Engineer: The target is small ribosomal subunit protein uS15 from Entomoplasmatales.

Target sequence: MVSKTQIENIVKEYGANGKDTGRAEVQIAILTQDIQNLTEHLNLHKKDITSRRSLLKKVAQRRHLLNFLLKKDVERYKAVIEKLKIRK

Starting minibinder: MIEELREFVEELSEEGEEFDYLKEMYENAVESEEDIEDIFEDMEDTLDAMEEAVEEFLEDEDLDDEDQIRLFRRIRRIIRRAKRRLRRLRRRHQ

Analyst: All structures and binding outcomes here are computed predictions, not measurements.

Engineer: The first trial is D42L. Binder D42 forms a salt bridge with target K71. Does the binder hold on any differently with leucine?

Analyst: Yes, its predicted hold is far weaker, so the starting design remains the parent. No reliable bound arrangement emerges. Leucine probably suits this polar, positively charged patch poorly.

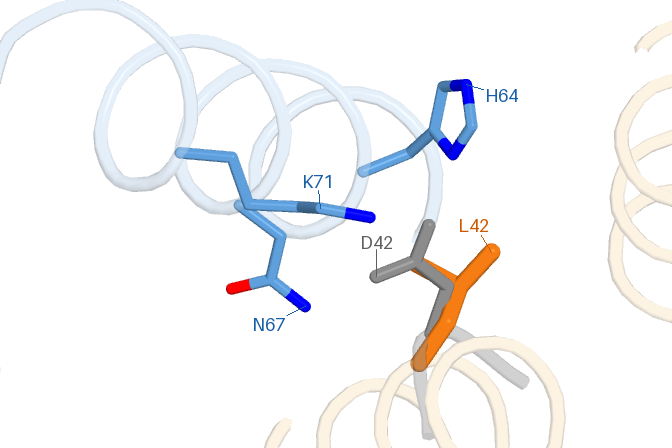
D42L near target H64, N67 and K71, with the old side chain gray, the new one orange and target residues blue. Here and below, any dashes link polar atoms that lie close in one sampled model; the text follows the consensus of the predictions, so the two can differ.

Engineer: Binder Y21 rests against target A60, Q61 and H64, while binder Q68 touches target K47 and I49 and hydrogen-bonds to the K46 backbone. Is Y21E with Q68D better, worse or the same?

Analyst: About the same in the prediction, so the parent stays. E21 keeps tyrosine's partners and adds a hydrogen bond to H64, while D68 retains only I49. Some packing on target L56 and V59 also goes. Gains and losses may cancel.

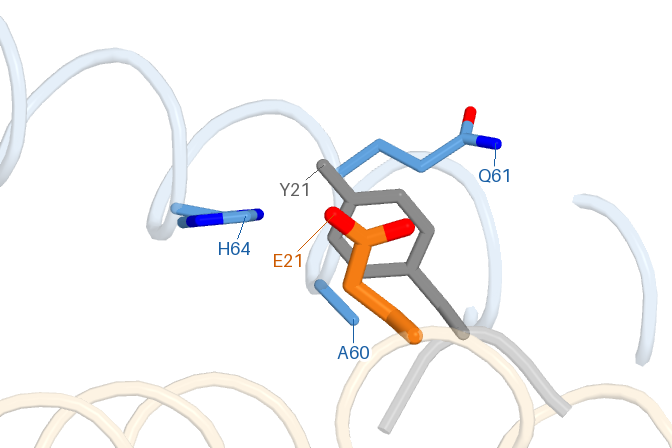
Y21E beside target A60, Q61 and H64.

Engineer: Would E52A with Q68V be a step backward? They replace that same glutamine and a glutamate paired with target R87.

Analyst: Yes, predicted binding worsens. A52 only grazes R87, and V68 hardly reaches target K46 and K47. Both short, nonpolar side chains give up polar contacts, so either could be responsible.

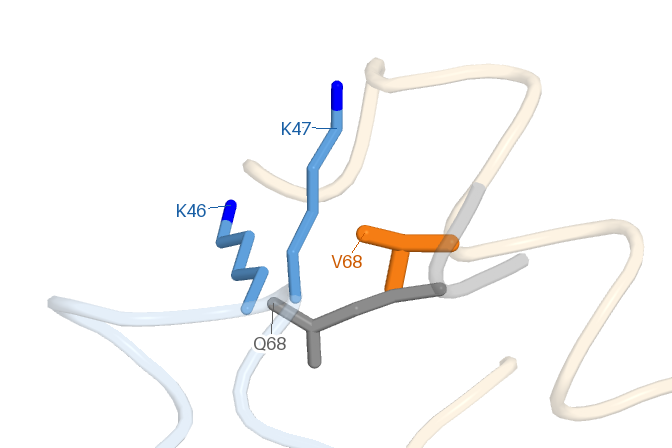
Q68V near target K46 and K47, with the old binder laid onto the new pose.

Engineer: Binder S32 has no steady contact with the target. Does S32D hurt or help?

Analyst: Neither, as modelled, and it isn't kept. Binder D42 gains a hydrogen bond to target N67, but D32 finds no partner, probably because it lies outside the interface.

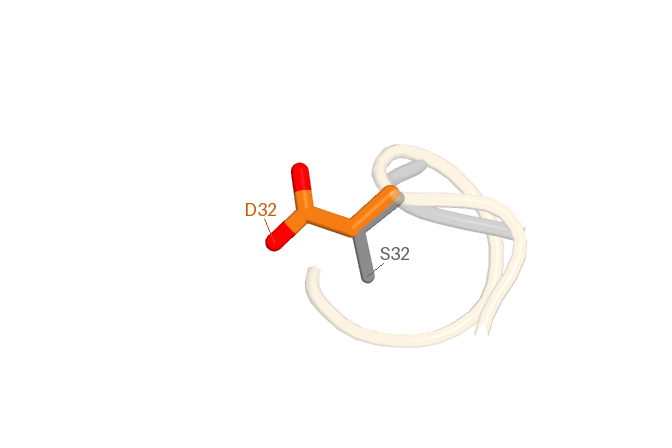
S32D, with no target residue close enough to draw.

Engineer: In the third helix, binder D45 touches target R63 and hydrogen-bonds to N67, and binder F57 lies against target R52. What is the impact of D45L with F57R?

Analyst: Predicted binding strength decreases. L45 touches R63 and N67 without the hydrogen bond. R57 bonds to target N43 and the L42 backbone, while binder Q68 and L71 leave target I49. New salt bridges to target K46 and K47 apparently don't compensate, though neither swap can be singled out.

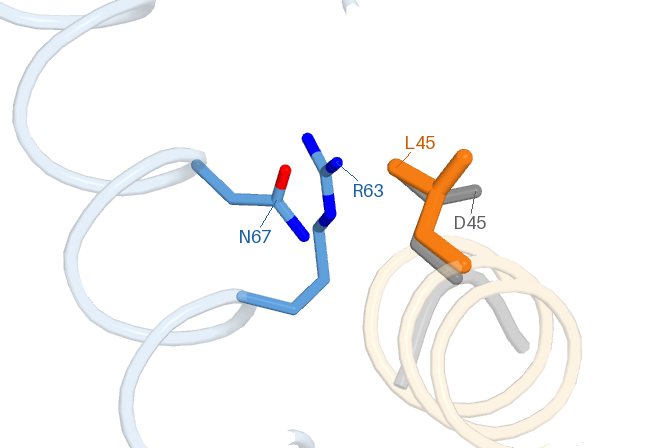
D45L beside target R63 and N67.

Engineer: Would the binder do better or worse with D45Q alone, at that same contact with target R63 and N67?

Analyst: Neither; binding is expected to be similar, and the parent stands. Glutamine lies against both residues and preserves the N67 hydrogen bond, suggesting that the negative charge is dispensable here.

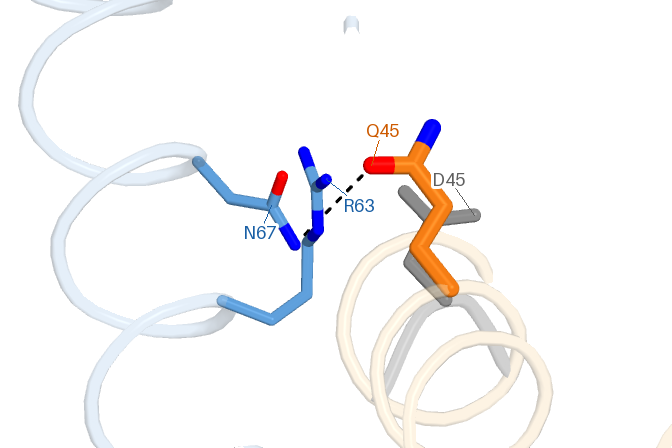
D45Q beside target R63 and N67.

Engineer: Binder F72, in the fourth helix, sits against target R52 and L56. Does F72M change the hold?

Analyst: Yes, the predicted hold weakens. The binder can't be placed with confidence, so its contacts are unknown. Flexible methionine may be a poor substitute for a flat ring against arginine.

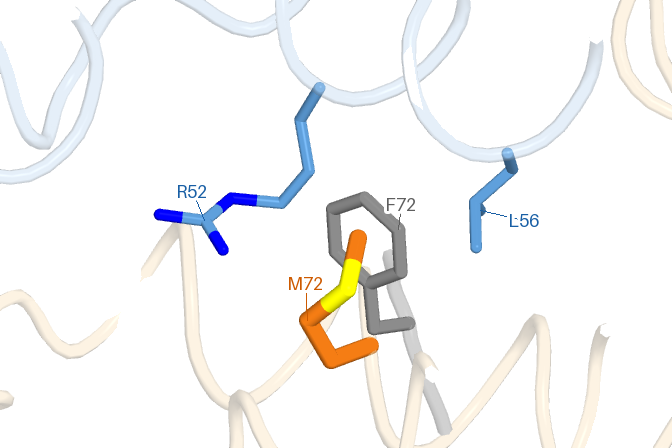
F72M near target R52 and L56.

Engineer: Binder D38, in the third helix, touches target K71. Is D38Y better, worse or the same as the parent?

Analyst: Far better in the prediction, and it becomes the parent. Tyrosine lies against target N67 and K71 and hydrogen-bonds to the backbone of N67 and F68. Binder D42 trades its K71 salt bridge for hydrogen bonds to target H64 and N67. The ring likely supplies packing surface while carrying its hydroxyl within reach of the backbone.

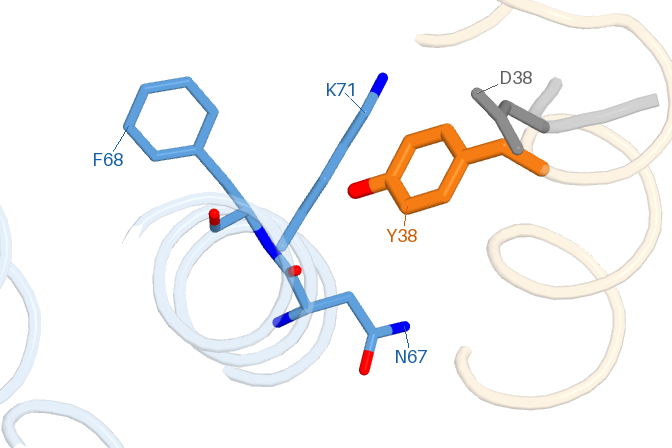
D38Y among target N67, F68 and K71.

Engineer: Would M25L with Y38P be a step backward? They replace that tyrosine and a methionine resting on target H64.

Analyst: Yes, computed binding is far worse, with no dependable pose. Proline lacks tyrosine's reach and hydroxyl and can distort a helix, but M25L may contribute too.

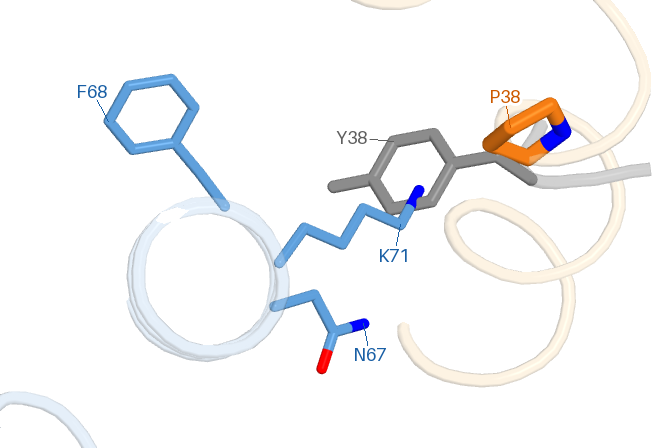
Y38P near target N67, F68 and K71.

Engineer: In the parent, binder loop residue D60 forms a salt bridge with target K46. Does D60T hurt or help?

Analyst: It hurts predicted binding. Threonine makes no lasting target contact, and binder Q68 slips off target K47. The negative charge probably helps tether this loop to the lysine.

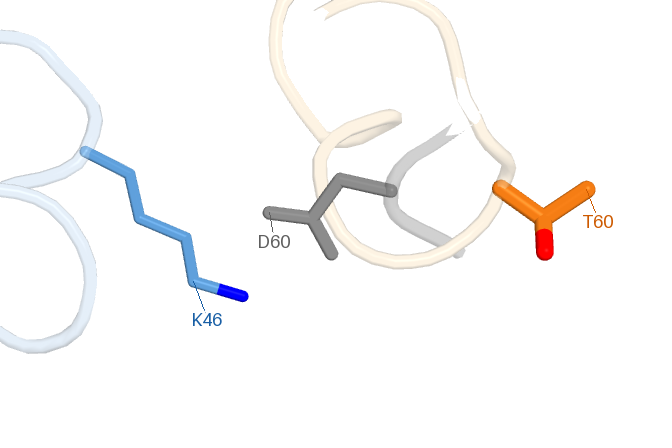
D60T near target K46.

Engineer: Binder D42 now hydrogen-bonds to target H64 and N67, while binder I75 just brushes target L56. What do D42T and I75L do together?

Analyst: Predicted binding strength falls sharply. T42 touches H64 but loses both bonds, and L75 remains marginal. That points toward position 42, although this trial doesn't isolate it.

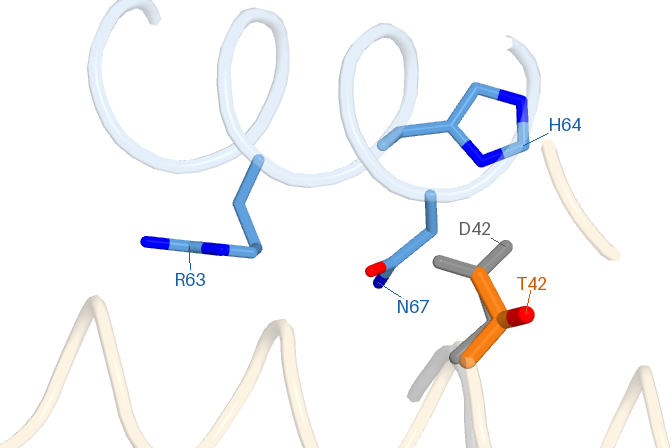
D42T near target R63, H64 and N67.

Engineer: Would binding be better or worse after D45P? The aspartate still touches target R63 and bonds to N67.

Analyst: Worse, according to the prediction. Proline keeps only R63. Binder Y38 loses its bonds to the target backbone, and binder E41 replaces E34 in pairing with target K71. Since glutamine is tolerated here, proline probably disturbs the helix that positions these neighbours.

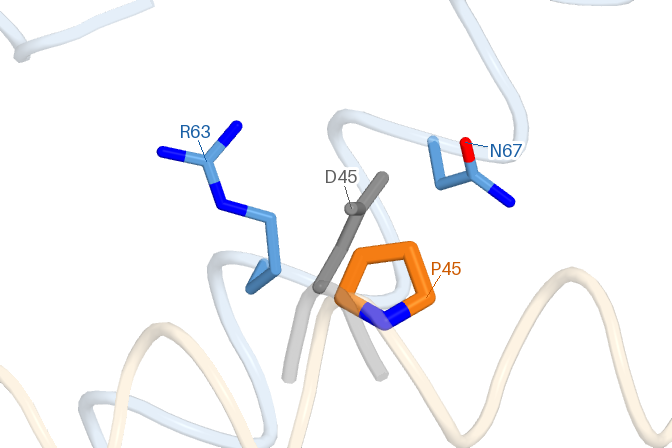
D45P beside target R63 and N67.

Engineer: Binder Y38 engages target N67, F68 and K71, and binder T46 sits on target A60. Does Y38M with T46Q alter the hold?

Analyst: Yes, the modelled hold is much weaker. M38 has no steady partner, Q46 moves to target H64, and binder D42 and D60 lose their polar links. Removing the tyrosine, crowding the space over A60, or both could explain it.

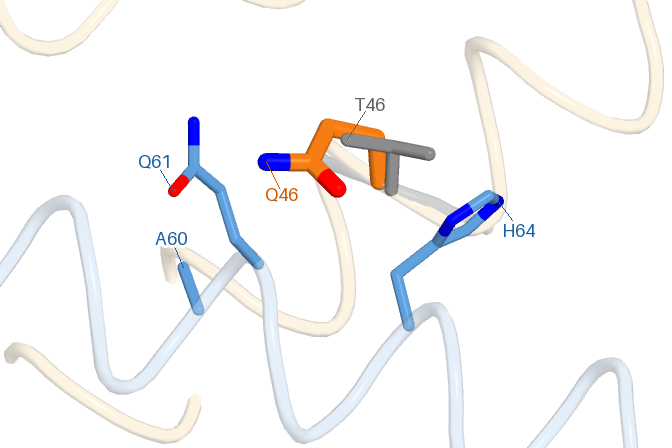
T46Q near target A60, Q61 and H64, with the old binder laid onto the new pose.

Engineer: Binder Q68 now hydrogen-bonds to target R52 and the backbone of K46 and K47, and touches K47 and I49. Is Q68E better, worse or the same?

Analyst: Worse, as predicted. Glutamate keeps the packing but loses those hydrogen bonds, and salt bridges gained elsewhere don't make up for it. The site likely needs glutamine's amide, which can donate to backbone oxygens as a carboxylate cannot.

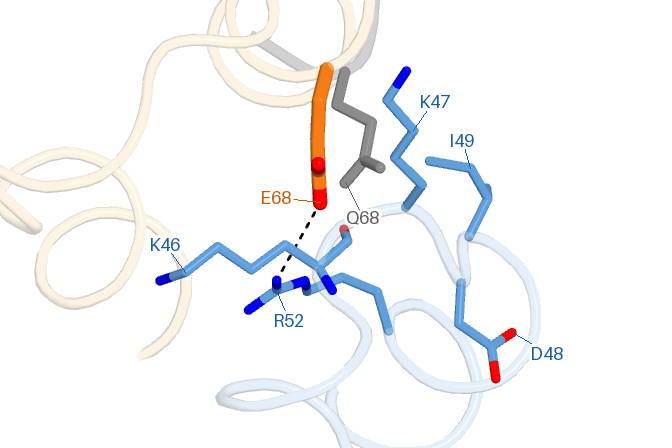
Q68E among target K46, K47, D48, I49 and R52.

Engineer: Would V9I with D45Q be a step backward? Binder V9, in the first helix, has no steady target contact, and D45 meets target R63 and N67.

Analyst: No, a predicted step forward, and both swaps join Y38 in the new parent. Q45 lies against R63 and N67, binder E17 gains a salt bridge to target R53, and binder D42 adds a backbone bond to N67 as Y38 loses its bond there. I9 stays off the target. D45Q alone is neutral in the earlier parent, so I9 or the Y38 background may matter; the contacts don't settle it.

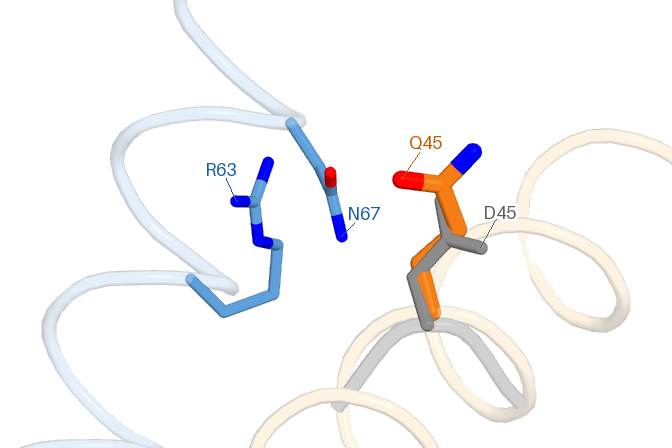
D45Q alongside target R63 and N67.

Engineer: Binder E18, in the second helix, pairs with target R53 and touches L56. Would binding be better or worse after E18M?

Analyst: Neither; it is expected to be similar, so the parent stays. Methionine spreads over target I49, R53 and L56, but the salt bridges from binder positions 17 and 18 disappear. Nonpolar packing may offset the lost charge pairing.

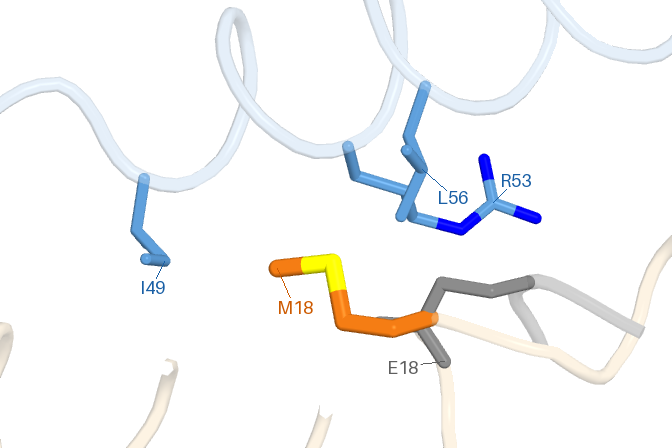
E18M beside target I49, R53 and L56.

Engineer: Binder M25 leans on target H64, and binder F57 on target R52 and L55. What is the impact of M25T with F57D?

Analyst: Computed binding strength drops steeply, and no trustworthy pose remains. Both swaps remove nonpolar bulk, a plausible cause, but their effects can't be separated.

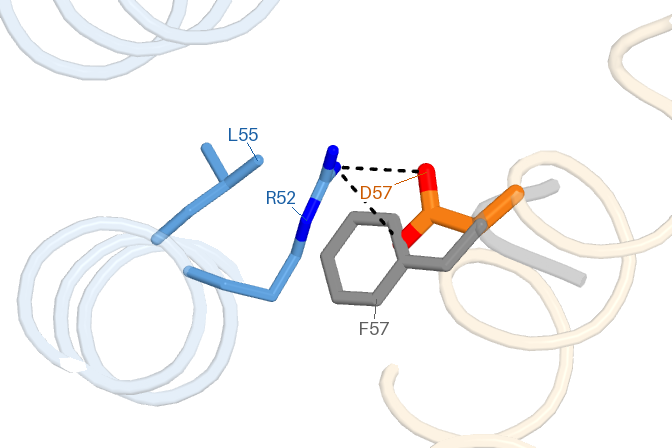
F57D near target R52 and L55.

Engineer: Would binding be better or worse after M25T with T46W? The old residues touch target H64 and A60, respectively.

Analyst: Far worse in the prediction. T25 loses contact, W46 settles on H64, and binder Y38 loses its hold on target N67 and F68. Bulky tryptophan may shift the interface, though M25T could share the blame.

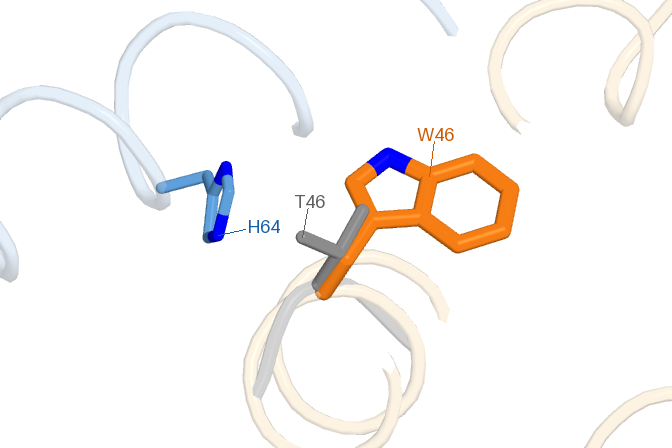
T46W near target H64, with the old binder laid onto the new pose.

Engineer: Which design comes out best overall?

Analyst: The one carrying V9I, D38Y and D45Q, which is predicted to bind far better than the start, with a confidently modelled interface.

Final sequence: MIEELREFIEELSEEGEEFDYLKEMYENAVESEEDIEYIFEDMEQTLDAMEEAVEEFLEDEDLDDEDQIRLFRRIRRIIRRAKRRLRRLRRRHQ

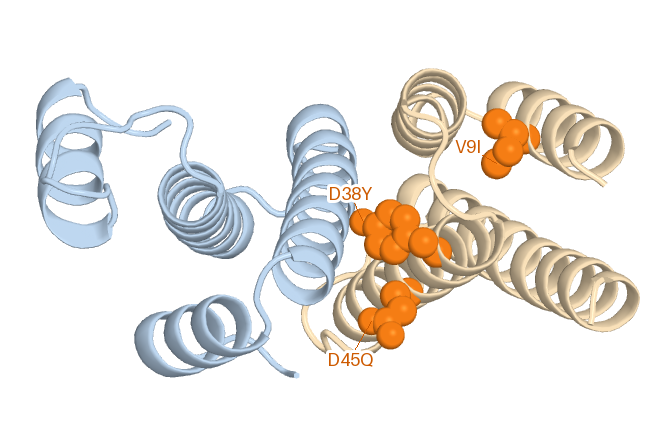
The final complex, with the target pale blue, the binder pale orange and side chains that differ from the start as orange spheres.

Engineer: What does this target want from a binder?

Analyst: Most clearly, the predictions favor tyrosine at binder position 38, against target N67, F68 and K71. Single swaps also support keeping aspartate at 42 for target H64 and N67, an acid at 60 for target K46, glutamine at 68 for that target loop's backbone, and phenylalanine at 72 for target R52. Binder position 45 accepts aspartate or glutamine, and 18 accepts glutamate or methionine. Evidence for keeping binder M25, T46, E52 and F57 comes only from paired swaps.

The predictions argue against proline in the third helix and, less certainly, extra bulk facing target A60. Although the site is rich in lysine and arginine, they favor well-placed hydrogen bonds and aromatic packing over simply adding negative charge.